Target, a plasmid stabilization protein from the Patescibacteria group: MYRPTYTRRFEKEIKKFPKKEQVGILEKIESILENPRKFSIKLETTQPTVYRLRAGEYRIFFGLDDREKIMKIAKVERRTTQTYR

Starting nanobody (VHH), numbered sequentially rather than by an antibody scheme: QVQLQESGGGLVQPGGSLRLSCAASGLTSSNGSMSWYRQAPGKERELVATTVSIGNYVQYADSVKGRFTISRDNAKNTVSLQMNSLKPEDTAVYYCNLVRHVGDVYRNYWGQGTQVTVSS

The two are predicted to dock like this:
Amino acid sequence: MYRPTYTRRFEKEIKKFPKKEQVGILEKIESILENPRKFSIKLETTQPTVYRLRAGEYRIFFGLDDREKIMKIAKVERRTTQTYR
Amino acid sequence: QVQLQESGGGLVQPGGSLRLSCAASGLTSSNGSMSWYRQAPGKERELVATTVSIGNYVQYADSVKGRFTISRDNAKNTVSLQMNSLKPEDTAVYYCNLVRHVGDVYRNYWGQGTQVTVSS
Repeated sequence: MYRPTYTRRFEKEIKKFPKKEQVGILEKIESILENPRKFSIKLETTQPTVYRLRAGEYRIFFGLDDREKIMKIAKVERRTTQTYR
Repeated sequence: QVQLQESGGGLVQPGGSLRLSCAASGLTSSNGSMSWYRQAPGKERELVATTVSIGNYVQYADSVKGRFTISRDNAKNTVSLQMNSLKPEDTAVYYCNLVRHVGDVYRNYWGQGTQVTVSS
């Protein structure tokens, strides 16, 4: 099981959202700690490898340290429907 | 300069209780994950319990669930471990751990450890 850790960037970004949505984002992250890769999309072009997790209208970007078993939560952003077009 | 100081270890009989405490000093902010690890002689260090700086997440090793309780005071950068119903197999050196980000840099800090001995 991975331990989550949060960057300063993530901590600042999440506070901009309504509290109910902050809780939802954190609960989603916590729900996948046993197998973060299973529930996330690997971004093909990144070094080090970055994964993306969807939580409702939000996208969460993270890395993994498999040796230390740490899920490093780097940032969160709100999806917009316009990015599909 | 970040320093972690454990306290509260000692000798206790089986079934007894101890409360460990860890104070982090030299921090300019309170972010990061704080954890307790333990290492018994001849064994690998293992995670006992962990907390996070935001949200309510706690994690326990299966061997201590229902007996140990981790708590954190973010304002004081202090983490505690209440250990109840202690067993001889809980005998180990207990280490405080802090993992945090300083800008883009990932930092991992360890205390010196406190001995817990559960014996008749």

All structures and binding outcomes here were predicted, with no measured affinities behind them.

The first candidate combined S35I in CDR1 with Y106L in CDR3. S35 had hydrogen-bonded to the target's R3, and Y106 had rested against its I70. The pair scored far below the starting design, and no reliable complex emerged. Isoleucine cannot hydrogen-bond to arginine through its side chain, a plausible cost, though the mutations were not separated.

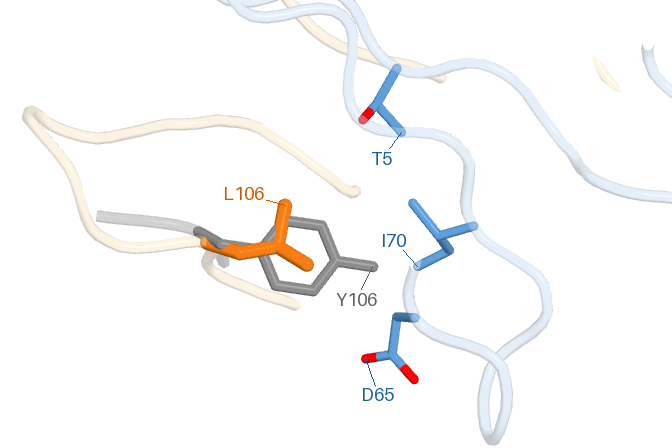
Y106L near target T5, D65 and I70, with the old side chain gray, the new one orange and target residues blue. These views use one predicted model apiece and draw its polar contacts as dashes; some don't hold up in repeat predictions, and the text doesn't count them.

Y57M replaced a CDR2 tyrosine that lay against target P4, E30 and L33. Predicted binding was essentially unchanged, so the starting design remained the template. Methionine kept P4 and E30 but lost L33, suggesting that a flexible nonpolar chain could do much of the ring's work.

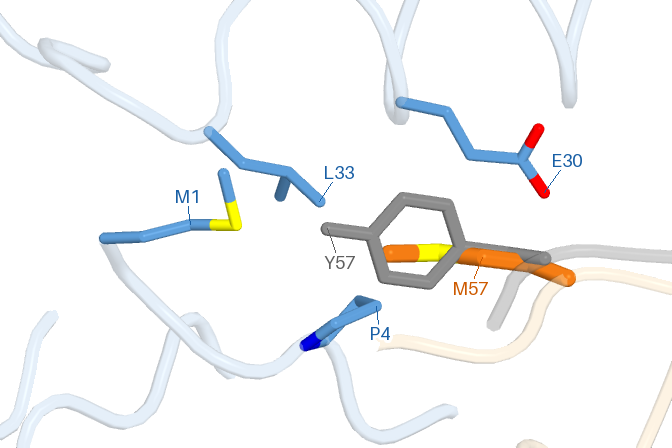
Y57M with target M1, P4, E30 and L33.

G32P in CDR1 and G55V in CDR2 changed glycines that had only grazed target E11 and L26, respectively. This was a far poorer predicted binder, without a dependable docking position. Either loop may have needed glycine's small size or backbone freedom.

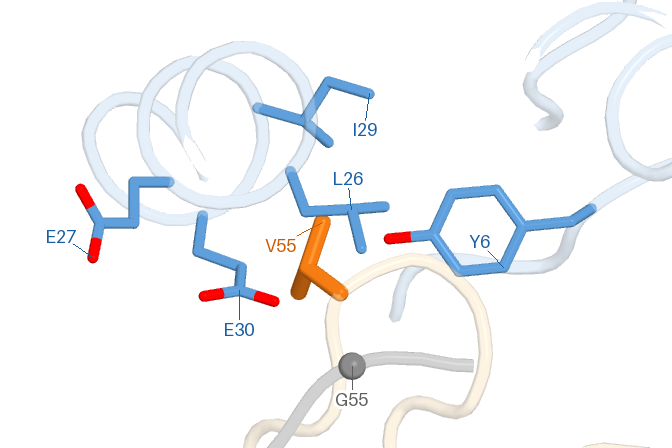
G55V, overlaid on the template's pose, near target Y6, L26 and E30.

Next came S30E, at a CDR1 serine with no consistent target contact, and Y106M, at the tyrosine beside target I70. The candidate scored far above the starting design and became the template. The binder's E30 lay against target R8, while M106 maintained the I70 contact. Binder S33 traded its hydrogen bond to the P4 backbone for bonding to target R3, and binder H101 gained one to target T5. An acid near R8 may have been favorable, but no salt bridge appeared and neither mutation could be credited alone.

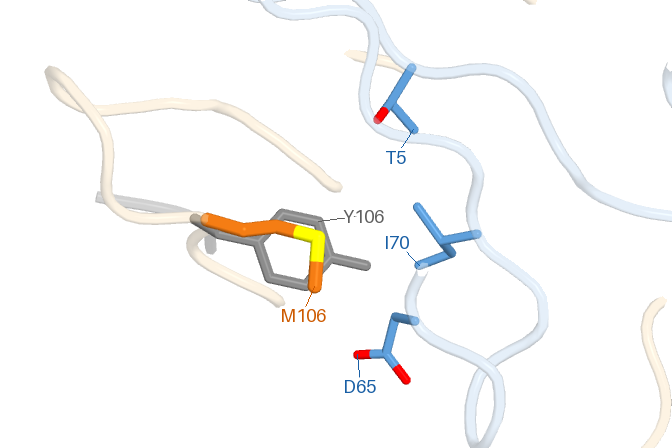
Y106M with target T5, D65 and I70.

E30G and M106K then altered those same binder residues, which had touched target R8 and I70. Together they were predicted to impair binding severely, and the complex could not be placed with confidence. Glycine removed the side chain facing R8, and lysine put a positive charge near nonpolar I70 and basic K72 on the target; either could have been responsible.

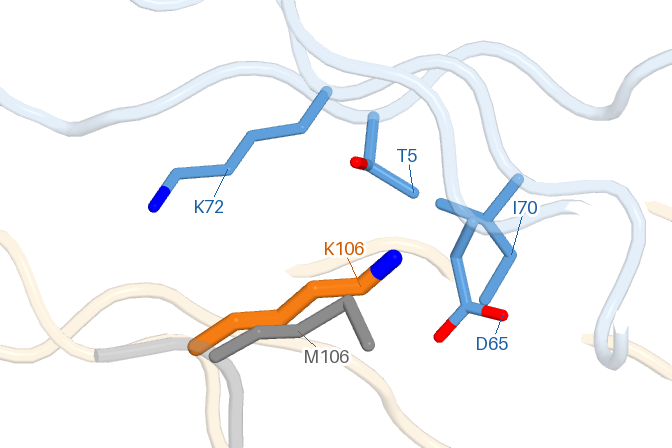
M106K, overlaid on the template's pose, near target T5, D65, I70 and K72.

S33G removed a CDR1 side chain from a residue that hydrogen-bonded to target R3 through both hydroxyl and backbone. It scored far below the template. Only the backbone bond survived, so the lost hydroxyl, or a looser loop, probably accounted for the drop.

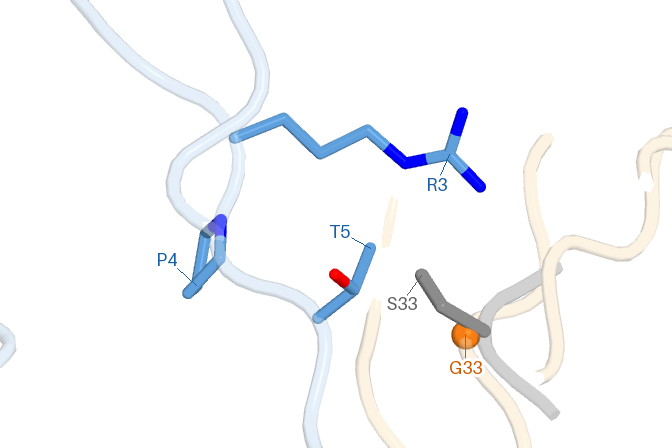
S33G with target R3, P4 and T5.

In CDR3, H101W enlarged a histidine that had hydrogen-bonded to target T5 and touched T5, T7 and K72. The mutation was predicted to improve binding and was carried forward. Tryptophan preserved the T5 bond and the T7 and K72 contacts, and binder D104 formed a salt bridge with K72. The broader ring likely covered this surface better while still offering an NH donor.

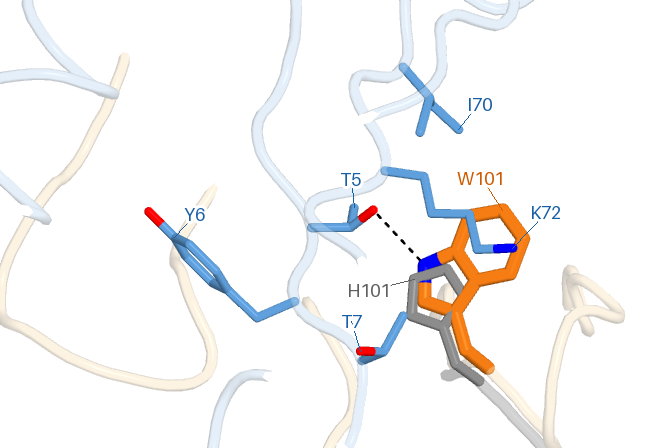
H101W with target T5, T7, I70 and K72.

S53R was made at the CDR2 serine hydrogen-bonded to target E11. The result was a much poorer predicted binder. Despite its complementary charge, arginine found no lasting partner, and binder S33 and T50 lost their hydrogen bonds to target R3. The long chain apparently could not adopt the close geometry that serine had used.

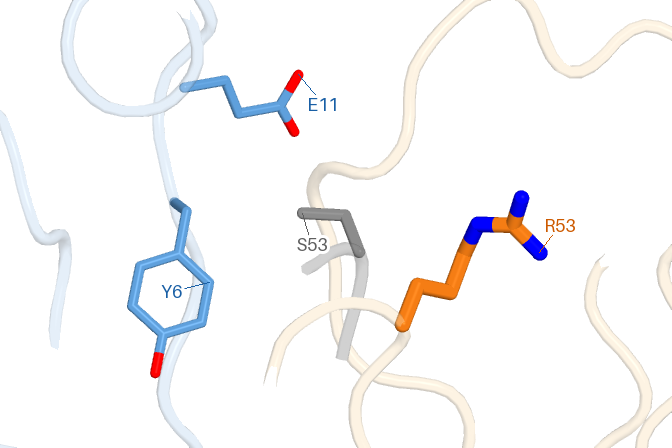
S53R with target Y6 and E11.

I54N and Y57R were paired in CDR2, where I54 had touched target Y6, and Y57 had covered target P4, E30 and L33. The candidate scored far below the template. N54 made no stable contact. R57 reached target L26 and formed a salt bridge with target E30, but left P4 and L33, while binder Q59 lost its hold on target M1 and Y2. The new charge pair seemingly could not repay the lost nonpolar contacts.

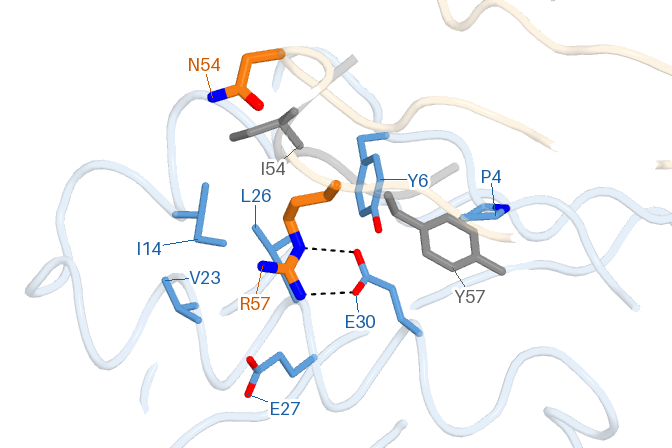
Y57R and I54N with target P4, Y6, L26 and E30.

N97S shortened a CDR3 asparagine that hydrogen-bonded to target R3. It was predicted to impair binding. Serine only brushed the arginine, probably being too short to sustain the bond.

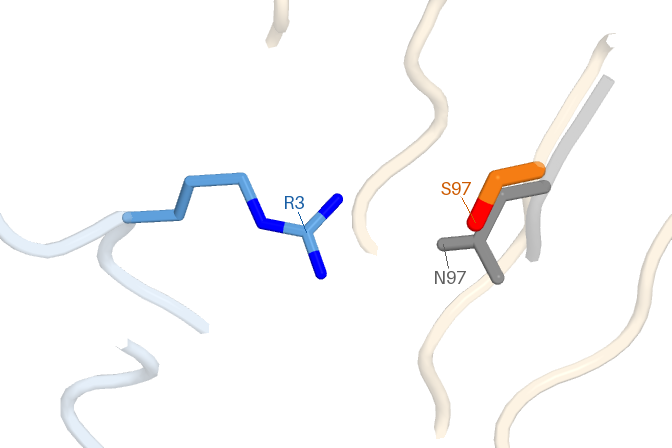
N97S with target R3.

S35Y placed an aromatic ring at another hydrogen-bonding partner of target R3. This candidate scored far below the template. Y35 pressed against R3 without bonding to it, and binder S33 and T50 also lost their R3 bonds. Bulk likely disrupted the polar cluster around the arginine, consistent with the earlier result for the pair containing S35I.

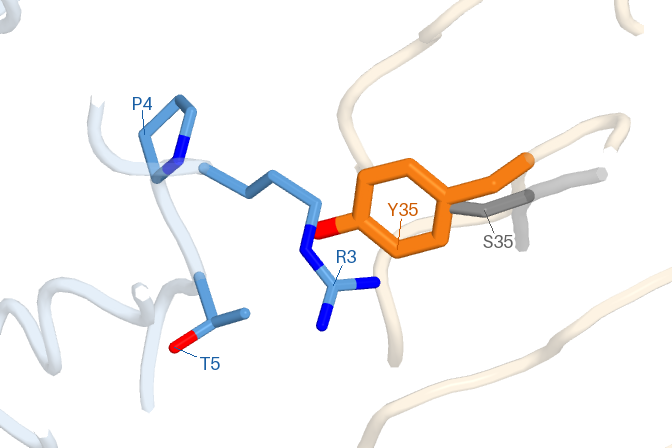
S35Y with target R3, P4 and T5.

S33T and I54Y came together, at the serine bonded to target R3 and the isoleucine touching target Y6. The candidate was a better predicted binder and became the template. T33 hydrogen-bonded to the target's P4 backbone instead and touched T5, while framework Y37 and L47 settled against target R3. Y54 spread across target Y6, E11, I14, K15 and L26 and hydrogen-bonded to Q22. This wider coverage of the helices may have helped, although threonine's share was unknown.

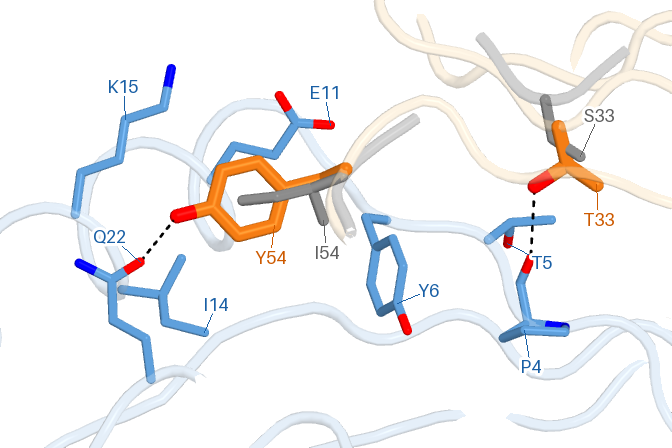
I54Y and S33T with target P4, T5, Y6, E11, I14, K15 and Q22.

Y57P revisited the tyrosine lying over target P4, E30 and L33. Predicted binding was greatly impaired. Proline retained only the E30 contact, and the salt bridge from binder D104 to target K72 disappeared. Unlike methionine, proline probably lacked the reach for P4, and it may have distorted the backbone.

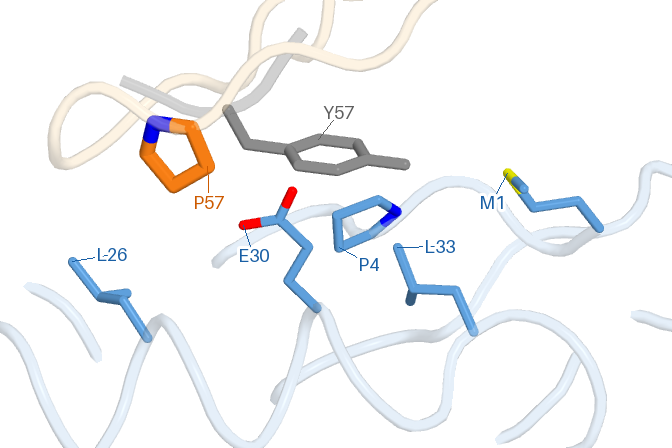
Y57P with target P4, L26, E30 and L33.

T33G and W101H changed the threonine engaging target P4 and T5 and the tryptophan engaging T5, T7 and K72. The pair scored far below the template and yielded no trustworthy binding geometry. This agreed with the single mutations, in which glycine had trailed serine at 33 and histidine had trailed tryptophan at 101.

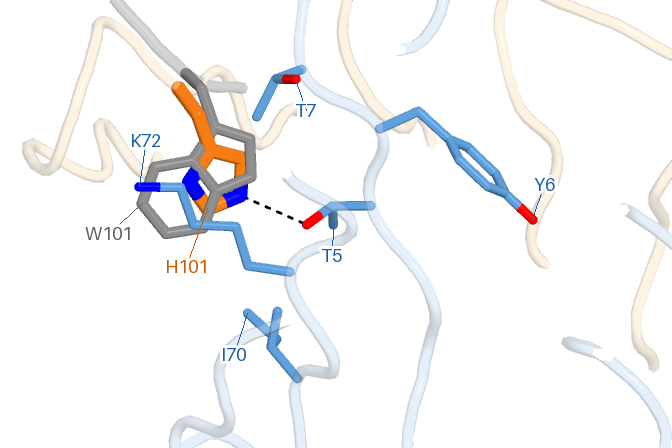
W101H with target T5, T7, I70 and K72.

Y54L replaced the tyrosine spanning the target's helices, alongside V99I at a CDR3 valine touching target T5 and I70. The candidate scored about level with the template, which was kept. L54 contacted target Y6, F10, E11 and L26, giving up I14, K15 and Q22. I99 held only T5, and binder W101 picked up I70. Nonpolar coverage at 54 may thus have mattered more than the Q22 bond, unless V99I masked a loss.

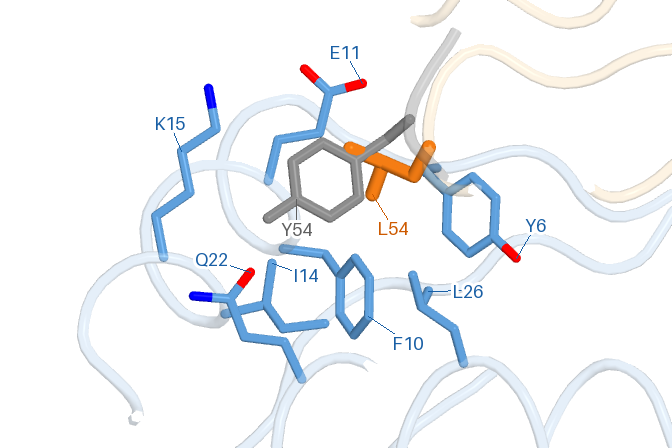
Y54L with target Y6, F10, E11, Q22 and L26.

S29D and Y54E introduced acids at the CDR1 serine hydrogen-bonded to target R8 and at the same helix-facing tyrosine. This was a far poorer predicted binder, with no credible bound arrangement. Glutamate would plausibly be unwelcome beside target L26 and E11, but the effect of D29 could not be separated.

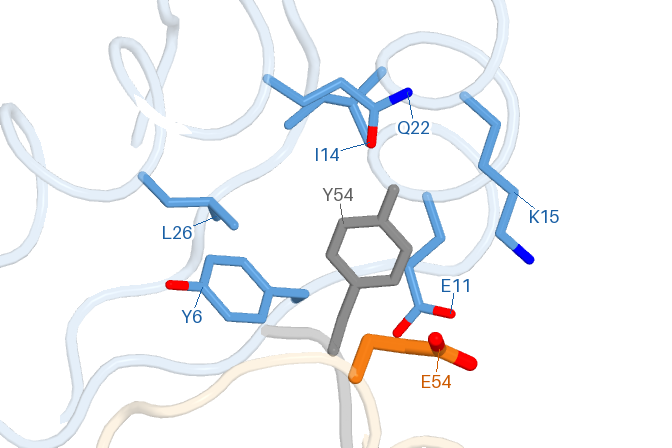
Y54E, overlaid on the template's pose, near target Y6, E11, K15 and L26.

G55D added a side chain to the CDR2 glycine that skimmed target L26. It scored below the template. Aspartate met L26 but sat close to the target's E30, and binder S53 lost its bond to target E11. Charge repulsion or an altered loop shape was the likely cause.

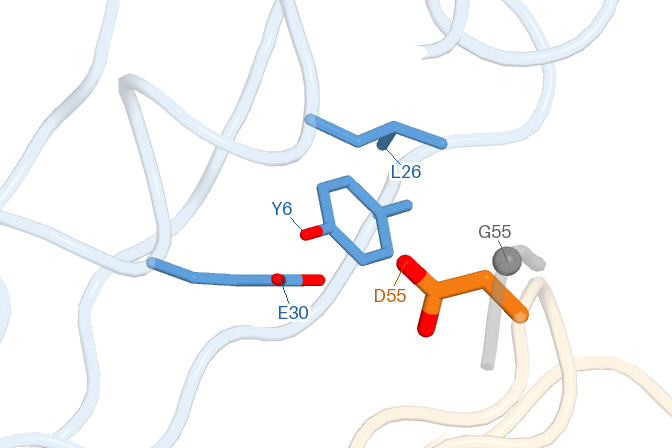
G55D with target Y6, L26 and E30.

The best design carried S30E, S33T, I54Y, H101W and Y106M. It scored far above the start, with a confidently modelled interface.

Final sequence: QVQLQESGGGLVQPGGSLRLSCAASGLTSENGTMSWYRQAPGKERELVATTVSYGNYVQYADSVKGRFTISRDNAKNTVSLQMNSLKPEDTAVYYCNLVRWVGDVMRNYWGQGTQVTVSS

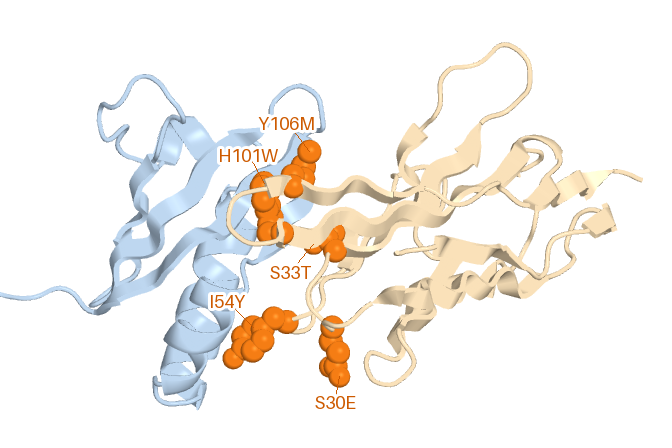
The final complex, with the target pale blue, the binder pale orange and the side chains changed from the start as orange spheres.

Overall, the predictions favored surrounding target R3 with hydrogen-bond partners of the right length: binder S35, N97 and framework Y37. They also favored serine or threonine at binder position 33, serine at 53 facing target E11, and tryptophan at 101 over target T5, T7 and K72, with D104 pairing with that lysine. Binder positions 54 and 57 suited sizeable, largely nonpolar side chains: tyrosine or perhaps leucine at 54, against target Y6 and L26, and tyrosine or methionine at 57, over target P4. Binder E30 and M106 had arrived together with a large predicted gain, though neither kept a clear contact in the final model to explain it.

The predictions disfavored bulk at binder position 35, glycine at 33, arginine at 53, aspartate at 55, proline at 57 and serine at 97. Less certainly, since these came only in pairs, they argued against asparagine or glutamate at 54, arginine at 57 and lysine at 106. Placing an opposite charge near a target charge was not enough when existing hydrogen bonds or nonpolar contacts were lost.